A three-helix minibinder against bacterial barstar

The target is barstar, the bacterial protein that inhibits the ribonuclease barnase inside the cell. The sequence used here may be only one domain of it.

Target, barstar: MGLYLCVFDDGDELEGVEVGSYADFGFFRDSVTELLEGGKTGDKYPTLILHSDCDGEWTLAECERLKGELEDISAKFRDLPAIQYQSDWQRHVAHFLGLKPTCLYDSFIDVDGEPVLERLSRLCSVAIQSGQSIVFQ

The binder is a minibinder of 79 residues, built from helices and ending in a tail of arginines.

Starting binder: MTIAVRRAILFQVPDEIEDRFGWDAEAEAAFLEILDILAPVESEREAQELTPILIAEVAARLGEREVERRRRRRRRRRR

The site on barstar has two characters. One is a helix whose exposed face offers Trp89, His92, Val93, Phe96 and Leu97, largely aromatic and greasy. The other is acidic: Asp112 and Glu114 in a nearby loop, and Glu13 in a strand close to Tyr4. In the starting design, binder helix 1 lies against both parts. Its Ile3, Ile9 and Leu10 cover target Leu97, Phe96 and Val93, while its Arg6 and Arg7 reach the backbone of Phe96 and Asp112, and Arg7 also forms a salt bridge with Glu114. Binder helix 2 adds Leu32, Leu35, Asp36 and Ala39 along the target helix, and the arginine tail runs past Tyr4 and Glu13. All of this, structures and binding effects alike, comes from computation, not measurement, and may be mistaken.

The first variant carries Trp23Ser, in the binder loop between helices 1 and 2. It is far inferior by the score, so the starting design stays in place. The old tryptophan only grazes target Met1, and the serine does the same. Elsewhere, binder Ile3 loses its contact with Leu97 while Leu10 gains one with Phe96. These contacts do not account for so large a drop; losing a big aromatic side chain may matter in ways they do not show.

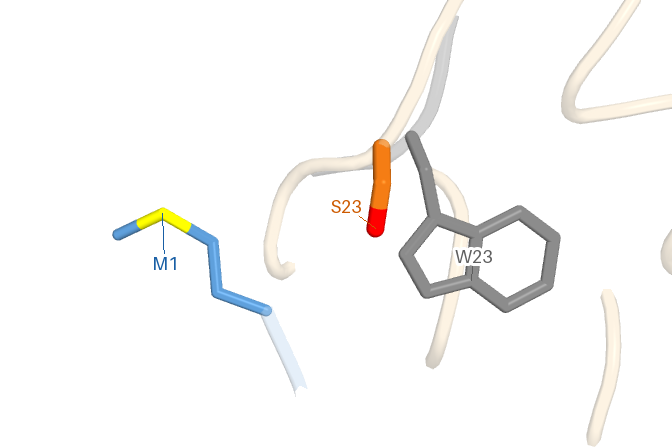
Close-up of Trp23Ser near target Met1, with the old side chain in gray, the new one in orange and the target in blue. Here and below, any dashes link polar atoms that lie close in one sampled model; only those that persist from model to model count as bonds in the text.

The next variant joins Arg7Tyr in helix 1 to Leu38Ser in helix 2. It is a much poorer predicted binder, and neither substitution is kept. Arg7 packs on target Leu97, bonds to the backbone of Asp112 and pairs with Glu114; Leu38 makes only a light touch on Phe96. With both changed, the model no longer places the binder dependably. Tyrosine has no positive charge to offer the acidic loop, which probably hurts, but the pair cannot be separated.

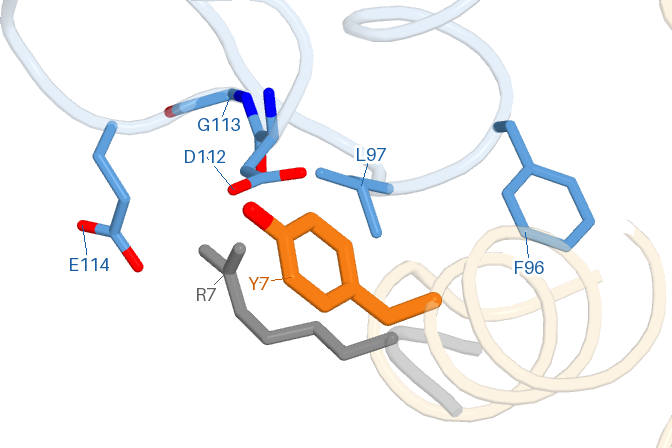
Arg7Tyr, with the variant laid onto the earlier design's pose, beside target Phe96, Leu97, Asp112, Gly113 and Glu114.

Leu38Glu in helix 2 and Arg73Tyr near the tail are tried together. This variant underperforms in silico, and the starting design remains the reference. Neither new side chain holds a steady contact with the target, though the old ones had little contact to lose. The whole pose moves: Trp23 gains target Trp89, but Ile3 leaves Leu97 and Ala39 leaves Phe96. A charged glutamate is plausibly a poor neighbour for greasy Phe96, though Arg73Tyr could share the blame.

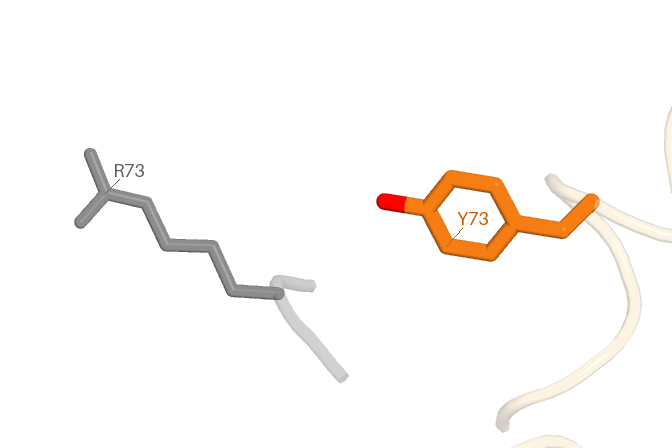
Arg73Tyr, with the old binder laid onto the new pose; no target residue is close enough to be drawn.

Arg77Tyr sits in the arginine tail. The variant comes out level with the best design so far and is not carried forward. Arg77 packs on target Tyr4 and Gly16 and has a salt bridge with Asp112; Tyr77 instead packs on Glu13, Leu14 and Glu15, and Trp23 now packs on Met1. The new packing may roughly offset the lost charge pairing, which suggests that this part of the tail tolerates change.

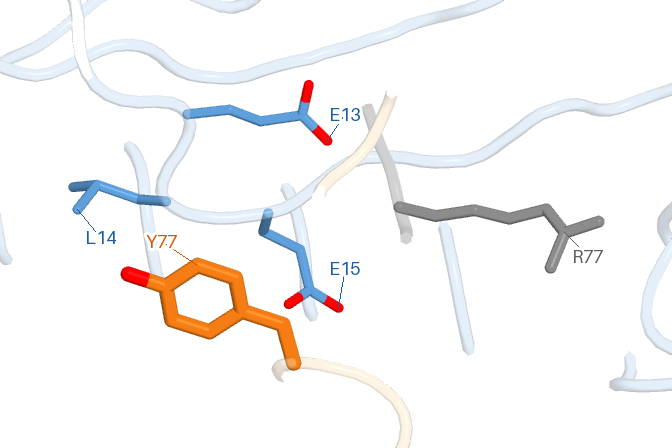
Arg77Tyr, with the old binder laid onto the new pose, beside target Glu13, Leu14 and Glu15.

Phe11Lys changes a residue in helix 1. The variant is superior by the score, and Lys11 is carried forward into the best design so far. Phe11 packs on target Asp112, where a greasy ring meets a negative charge. Lys11 meets the same aspartate with a salt bridge. The likely reason for the gain is simply that opposite charges suit each other here.

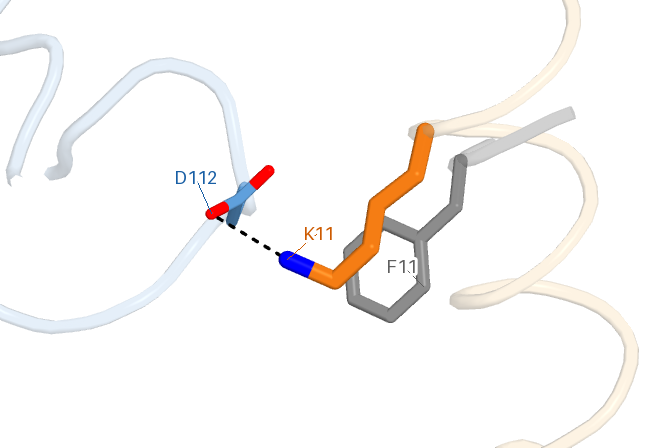
Phe11Lys beside target Asp112.

With Lys11 in place, Leu10Phe in helix 1 is combined with Asp36Gln in helix 2. Affinity is expected to fall sharply, and both substitutions are dropped. Leu10 touches target Val93, Leu97 and Asp112, whereas Phe10 keeps only Val93 and Asp112. Asp36 gives up a hydrogen bond to His92, and Gln36 merely packs against it. The new salt bridge from Lys11 to Asp112 also disappears, despite fresh packing on Trp89 by Glu28 and Phe31. The larger ring at position 10 may be too bulky, but the two changes are not isolated.

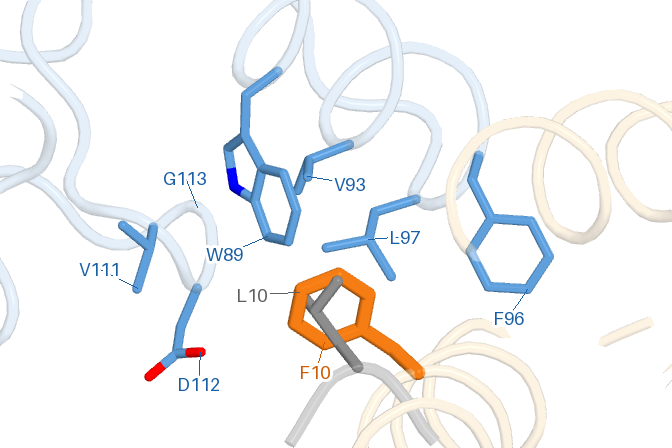
Leu10Phe among target Trp89, Val93, Phe96, Leu97, Val111, Asp112 and Gly113.

Arg6Ile in helix 1 comes with Arg78Gly in the tail. The variant is predicted to bind far more weakly, and the best design so far is unchanged. Arg6 packs on target Phe96 and hydrogen-bonds to its backbone, while Arg78 only skims Glu13. Once both are replaced, no trustworthy placement emerges. Isoleucine can offer grease but no side-chain hydrogen bond, a plausible cause, with the caveat that glycine arrives at the same time.

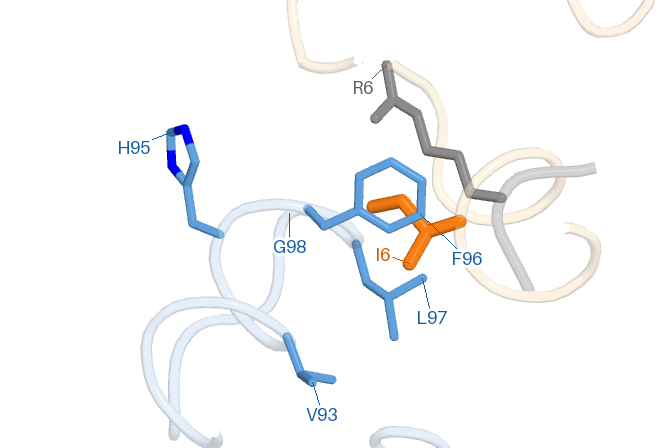
Arg6Ile, with the variant laid onto the earlier design's pose, beside target Val93, His95, Phe96, Leu97 and Gly98.

Arg6Trp tests the same helix 1 position by itself. It is far inferior by the score, and Arg6 stays. The arginine's packing on target Phe96 and its bond to that residue's backbone have no dependable replacement, because the modelled complex is again uncertain. Tryptophan is aromatic like Phe96, yet it lacks arginine's charge and is bulky, so aromatic character alone does not seem to be enough here.

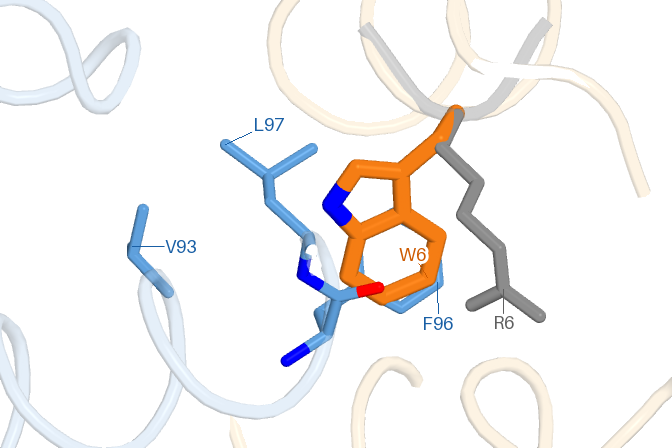
Arg6Trp, with the variant laid onto the earlier design's pose, beside target Val93, Phe96 and Leu97.

Arg7Asn is a single substitution in helix 1. This variant, too, is a much poorer predicted binder, and Arg7 is retained. In the best design so far, Arg7 packs on target Leu97 and hydrogen-bonds to the backbone of Asp112. With asparagine the pose cannot be trusted, so its contacts cannot be read. Asparagine is polar but short and uncharged, which probably leaves it a weak partner for this acidic loop.

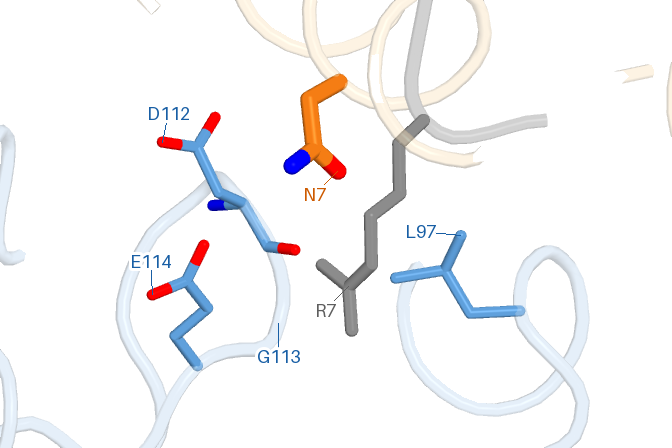
Arg7Asn beside target Leu97, Asp112, Gly113 and Glu114.

Lys11Asp in helix 1 and Glu28Asp in helix 2 form the next variant. It is expected to reduce affinity, and neither substitution is adopted. Lys11 has its salt bridge with target Asp112; Asp11 puts a second negative charge close to that residue. Glu28 grazes Trp89, and the shorter Asp28 holds no steady contact. The pose shifts as well. Repulsion at position 11 is the likeliest cause, though the change at 28 may contribute.

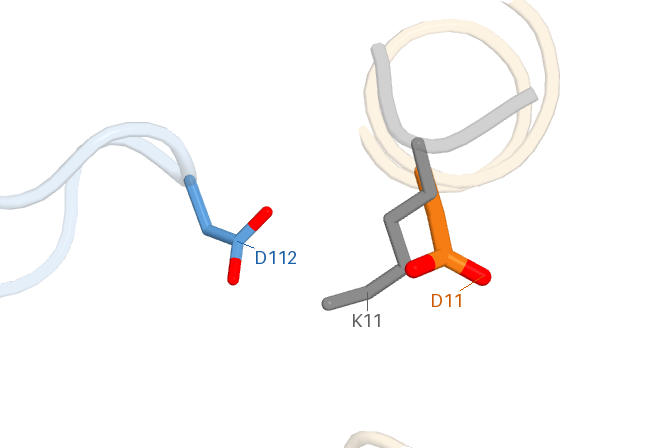
Lys11Asp beside target Asp112.

Arg79Gln alters the last residue of the tail. By the score it is about equal to the best design so far, which is left as it was. Neither the arginine nor the glutamine holds a steady contact with the target, so a neutral result is unsurprising, even though the pose shifts somewhat.

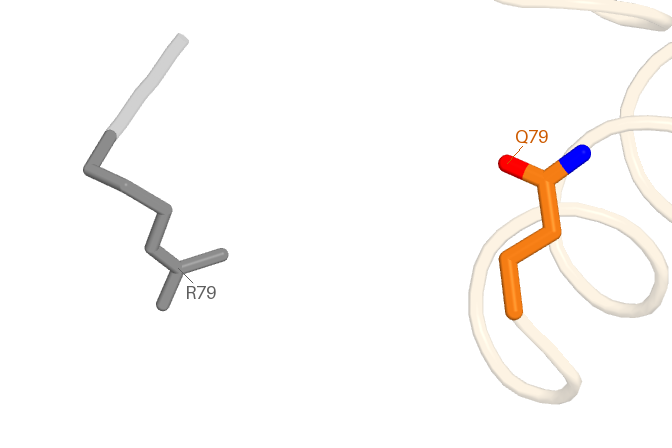
Arg79Gln, with the old binder laid onto the new pose; no target residue is close enough to be drawn.

Leu32Gln is made in helix 2. The variant underperforms in silico by a wide margin, and Leu32 is kept. The contacts alone would not predict this: Leu32 packs on target Trp89 and His92, while Gln32 keeps both and adds Asp88, and Glu28 gains Trp89. A reasonable inference is that a polar amide is a poor match for this aromatic surface, even when it lies close to it.

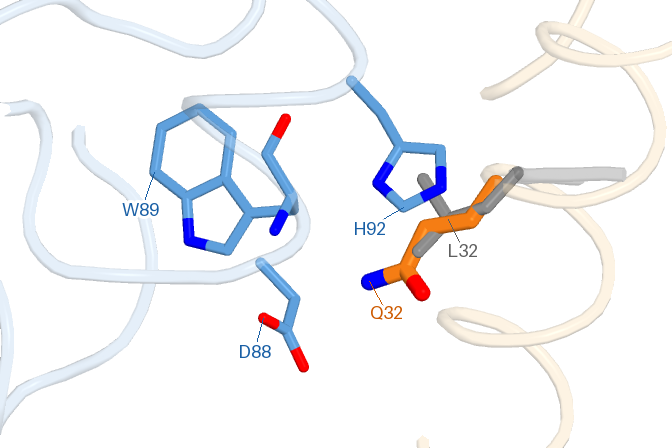
Leu32Gln beside target Asp88, Trp89 and His92.

Arg6Trp returns, now paired with Arg78Gln in the tail. It is predicted to bind much more weakly, and the best design so far stands. Position 6 again gives up packing on target Phe96 and a hydrogen bond to its backbone, and again no reliable pose results. Arg78 had only a faint contact with Glu13. Since Arg6Trp alone does similar damage, it is probably enough to explain this result.

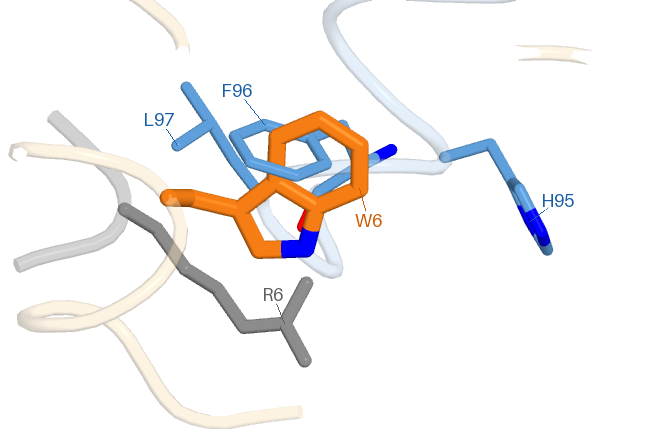
Arg6Trp from the pair with Arg78Gln, laid onto the earlier design's pose, beside target His95, Phe96 and Leu97.

Arg6Lys and Arg7Glu are neighbouring substitutions in helix 1. Together they make a poorer predicted binder, and both arginines remain. Lys6 keeps the packing on target Phe96 and the hydrogen bond to its backbone, and adds Leu97. Glu7, by contrast, holds no steady contact, and Leu35 and Leu38 lose His92 and Phe96 as the pose shifts. A negative charge facing the acidic loop is the likelier problem, but lysine at position 6 is never tested alone.

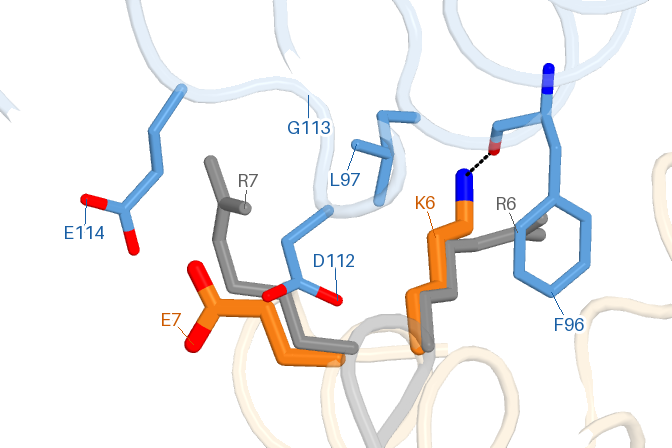
Arg6Lys/Arg7Glu beside target Phe96, Leu97, Asp112, Gly113 and Glu114.

Glu28Leu in helix 2 is paired with Arg79Lys at the end of the tail. The variant is far inferior by the score, and neither change is carried forward. Glu28 only brushes target Trp89; Leu28 packs on Met1 instead, as does Trp23. Position 79 makes no steady contact either way. Extra greasy packing does not help here, and one possible cost is that the binder's Glu18 now lies close to the target's own Glu18, like charge to like.

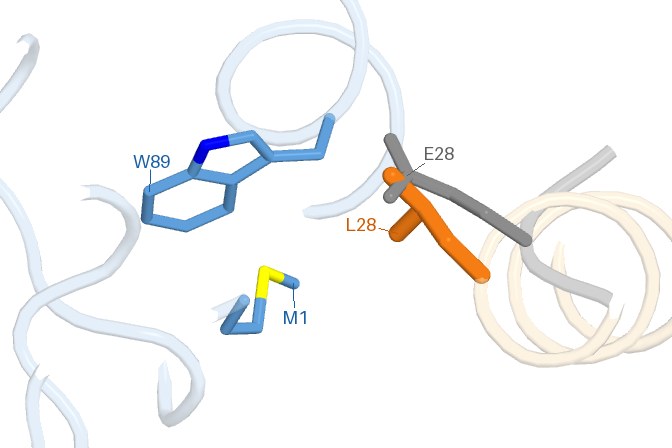
Glu28Leu beside target Met1 and Trp89.

Glu64Pro falls in helix 3. The score barely moves, and Glu64 is kept. Neither residue has a steady contact with the target. Proline often disturbs helices, and the pose does shift, but this position is away from the interface, which may be why the predicted binding hardly changes.

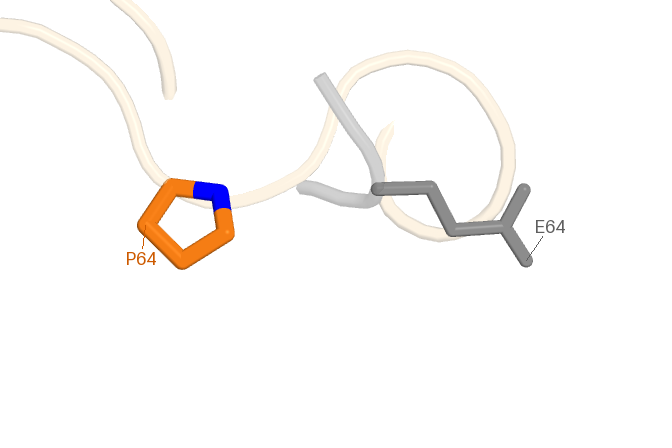
Glu64Pro, with the old binder laid onto the new pose; no target residue is close enough to be drawn.

Leu32Phe and Ala39Val both lie in helix 2. The variant outperforms the best design so far in silico, and both substitutions are carried forward. Phe32 keeps target Trp89 and His92 and adds Asp88; Val39 keeps Phe96 and adds His95. The pose shifts so that Trp23, Glu28 and Phe31 all pack on Trp89, at the cost of Leu35's contact with Val93 and Asp36's hydrogen bond to His92. More greasy and aromatic surface against the target helix plausibly helps, but the two substitutions are not separated.

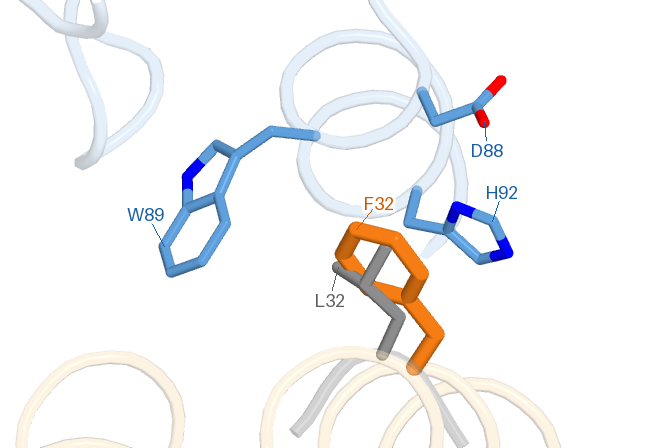
Leu32Phe beside target Asp88, Trp89 and His92.

This last variant is the best design overall. It differs from the start by Phe11Lys, Leu32Phe and Ala39Val, is far superior to it by the score, and has a confidently predicted interface.

Final binder: MTIAVRRAILKQVPDEIEDRFGWDAEAEAAFFEILDILVPVESEREAQELTPILIAEVAARLGEREVERRRRRRRRRRR

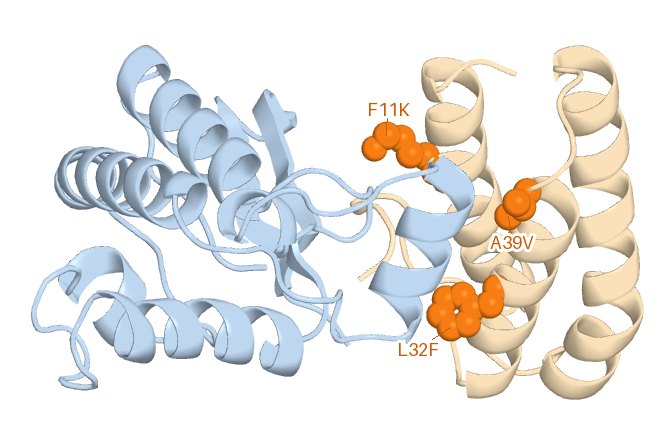
The whole final complex, with the target in pale blue, the binder in pale orange, and the side chains that differ from the start as orange spheres.

What this target wants, as far as the predictions go, is a binder that treats its two surfaces differently. Beside the acidic loop, they favor positive charge. Arg7 packs on target Leu97, bonds to the backbone of Asp112 and pairs with Glu114, and asparagine alone is enough to spoil it. Tyrosine and glutamate also fare badly there, though each was tried with a second change. At position 11, lysine is favored over phenylalanine for its salt bridge with Asp112, and aspartate looks like a choice to avoid.

Arg6 is the other anchor, joining packing on Phe96 to a hydrogen bond with its backbone. Tryptophan fails there by itself, and isoleucine fails in company. Lysine keeps the contacts, but its own effect remains open.

Along the target helix, the predictions favor greasy and aromatic side chains. Ile3, Ile9 and Leu10 cover Leu97, Phe96 and Val93, and nothing tried gives a reason to enlarge Leu10. Position 32 should stay nonpolar: glutamine is strongly disfavored, while phenylalanine does well alongside Val39, with the credit shared between them. Leu35 and Leu38 support the same surface, and serine or glutamate at 38 appears only in losing pairs. Trp23 is worth keeping, since serine is costly and the tryptophan packs on Trp89 in the final model. Glu28 also ends up on Trp89, and leucine there is discouraged, if only from a paired test. The hydrogen bond from Asp36 to His92 seems dispensable, as the final design does without it.

The tail and helix 3 leave more freedom. Changes at 77, 79 and 64 are close to neutral when made alone, so they are poor places to look for large gains. Arg76 and Arg78 still touch the target in the final model, on Tyr4 and Trp89, and neither has been tested by itself. The simplest course is to hold Arg6, Arg7 and Lys11 fixed, keep the helix-facing positions nonpolar, and keep negative charge away from Asp112 and Glu114.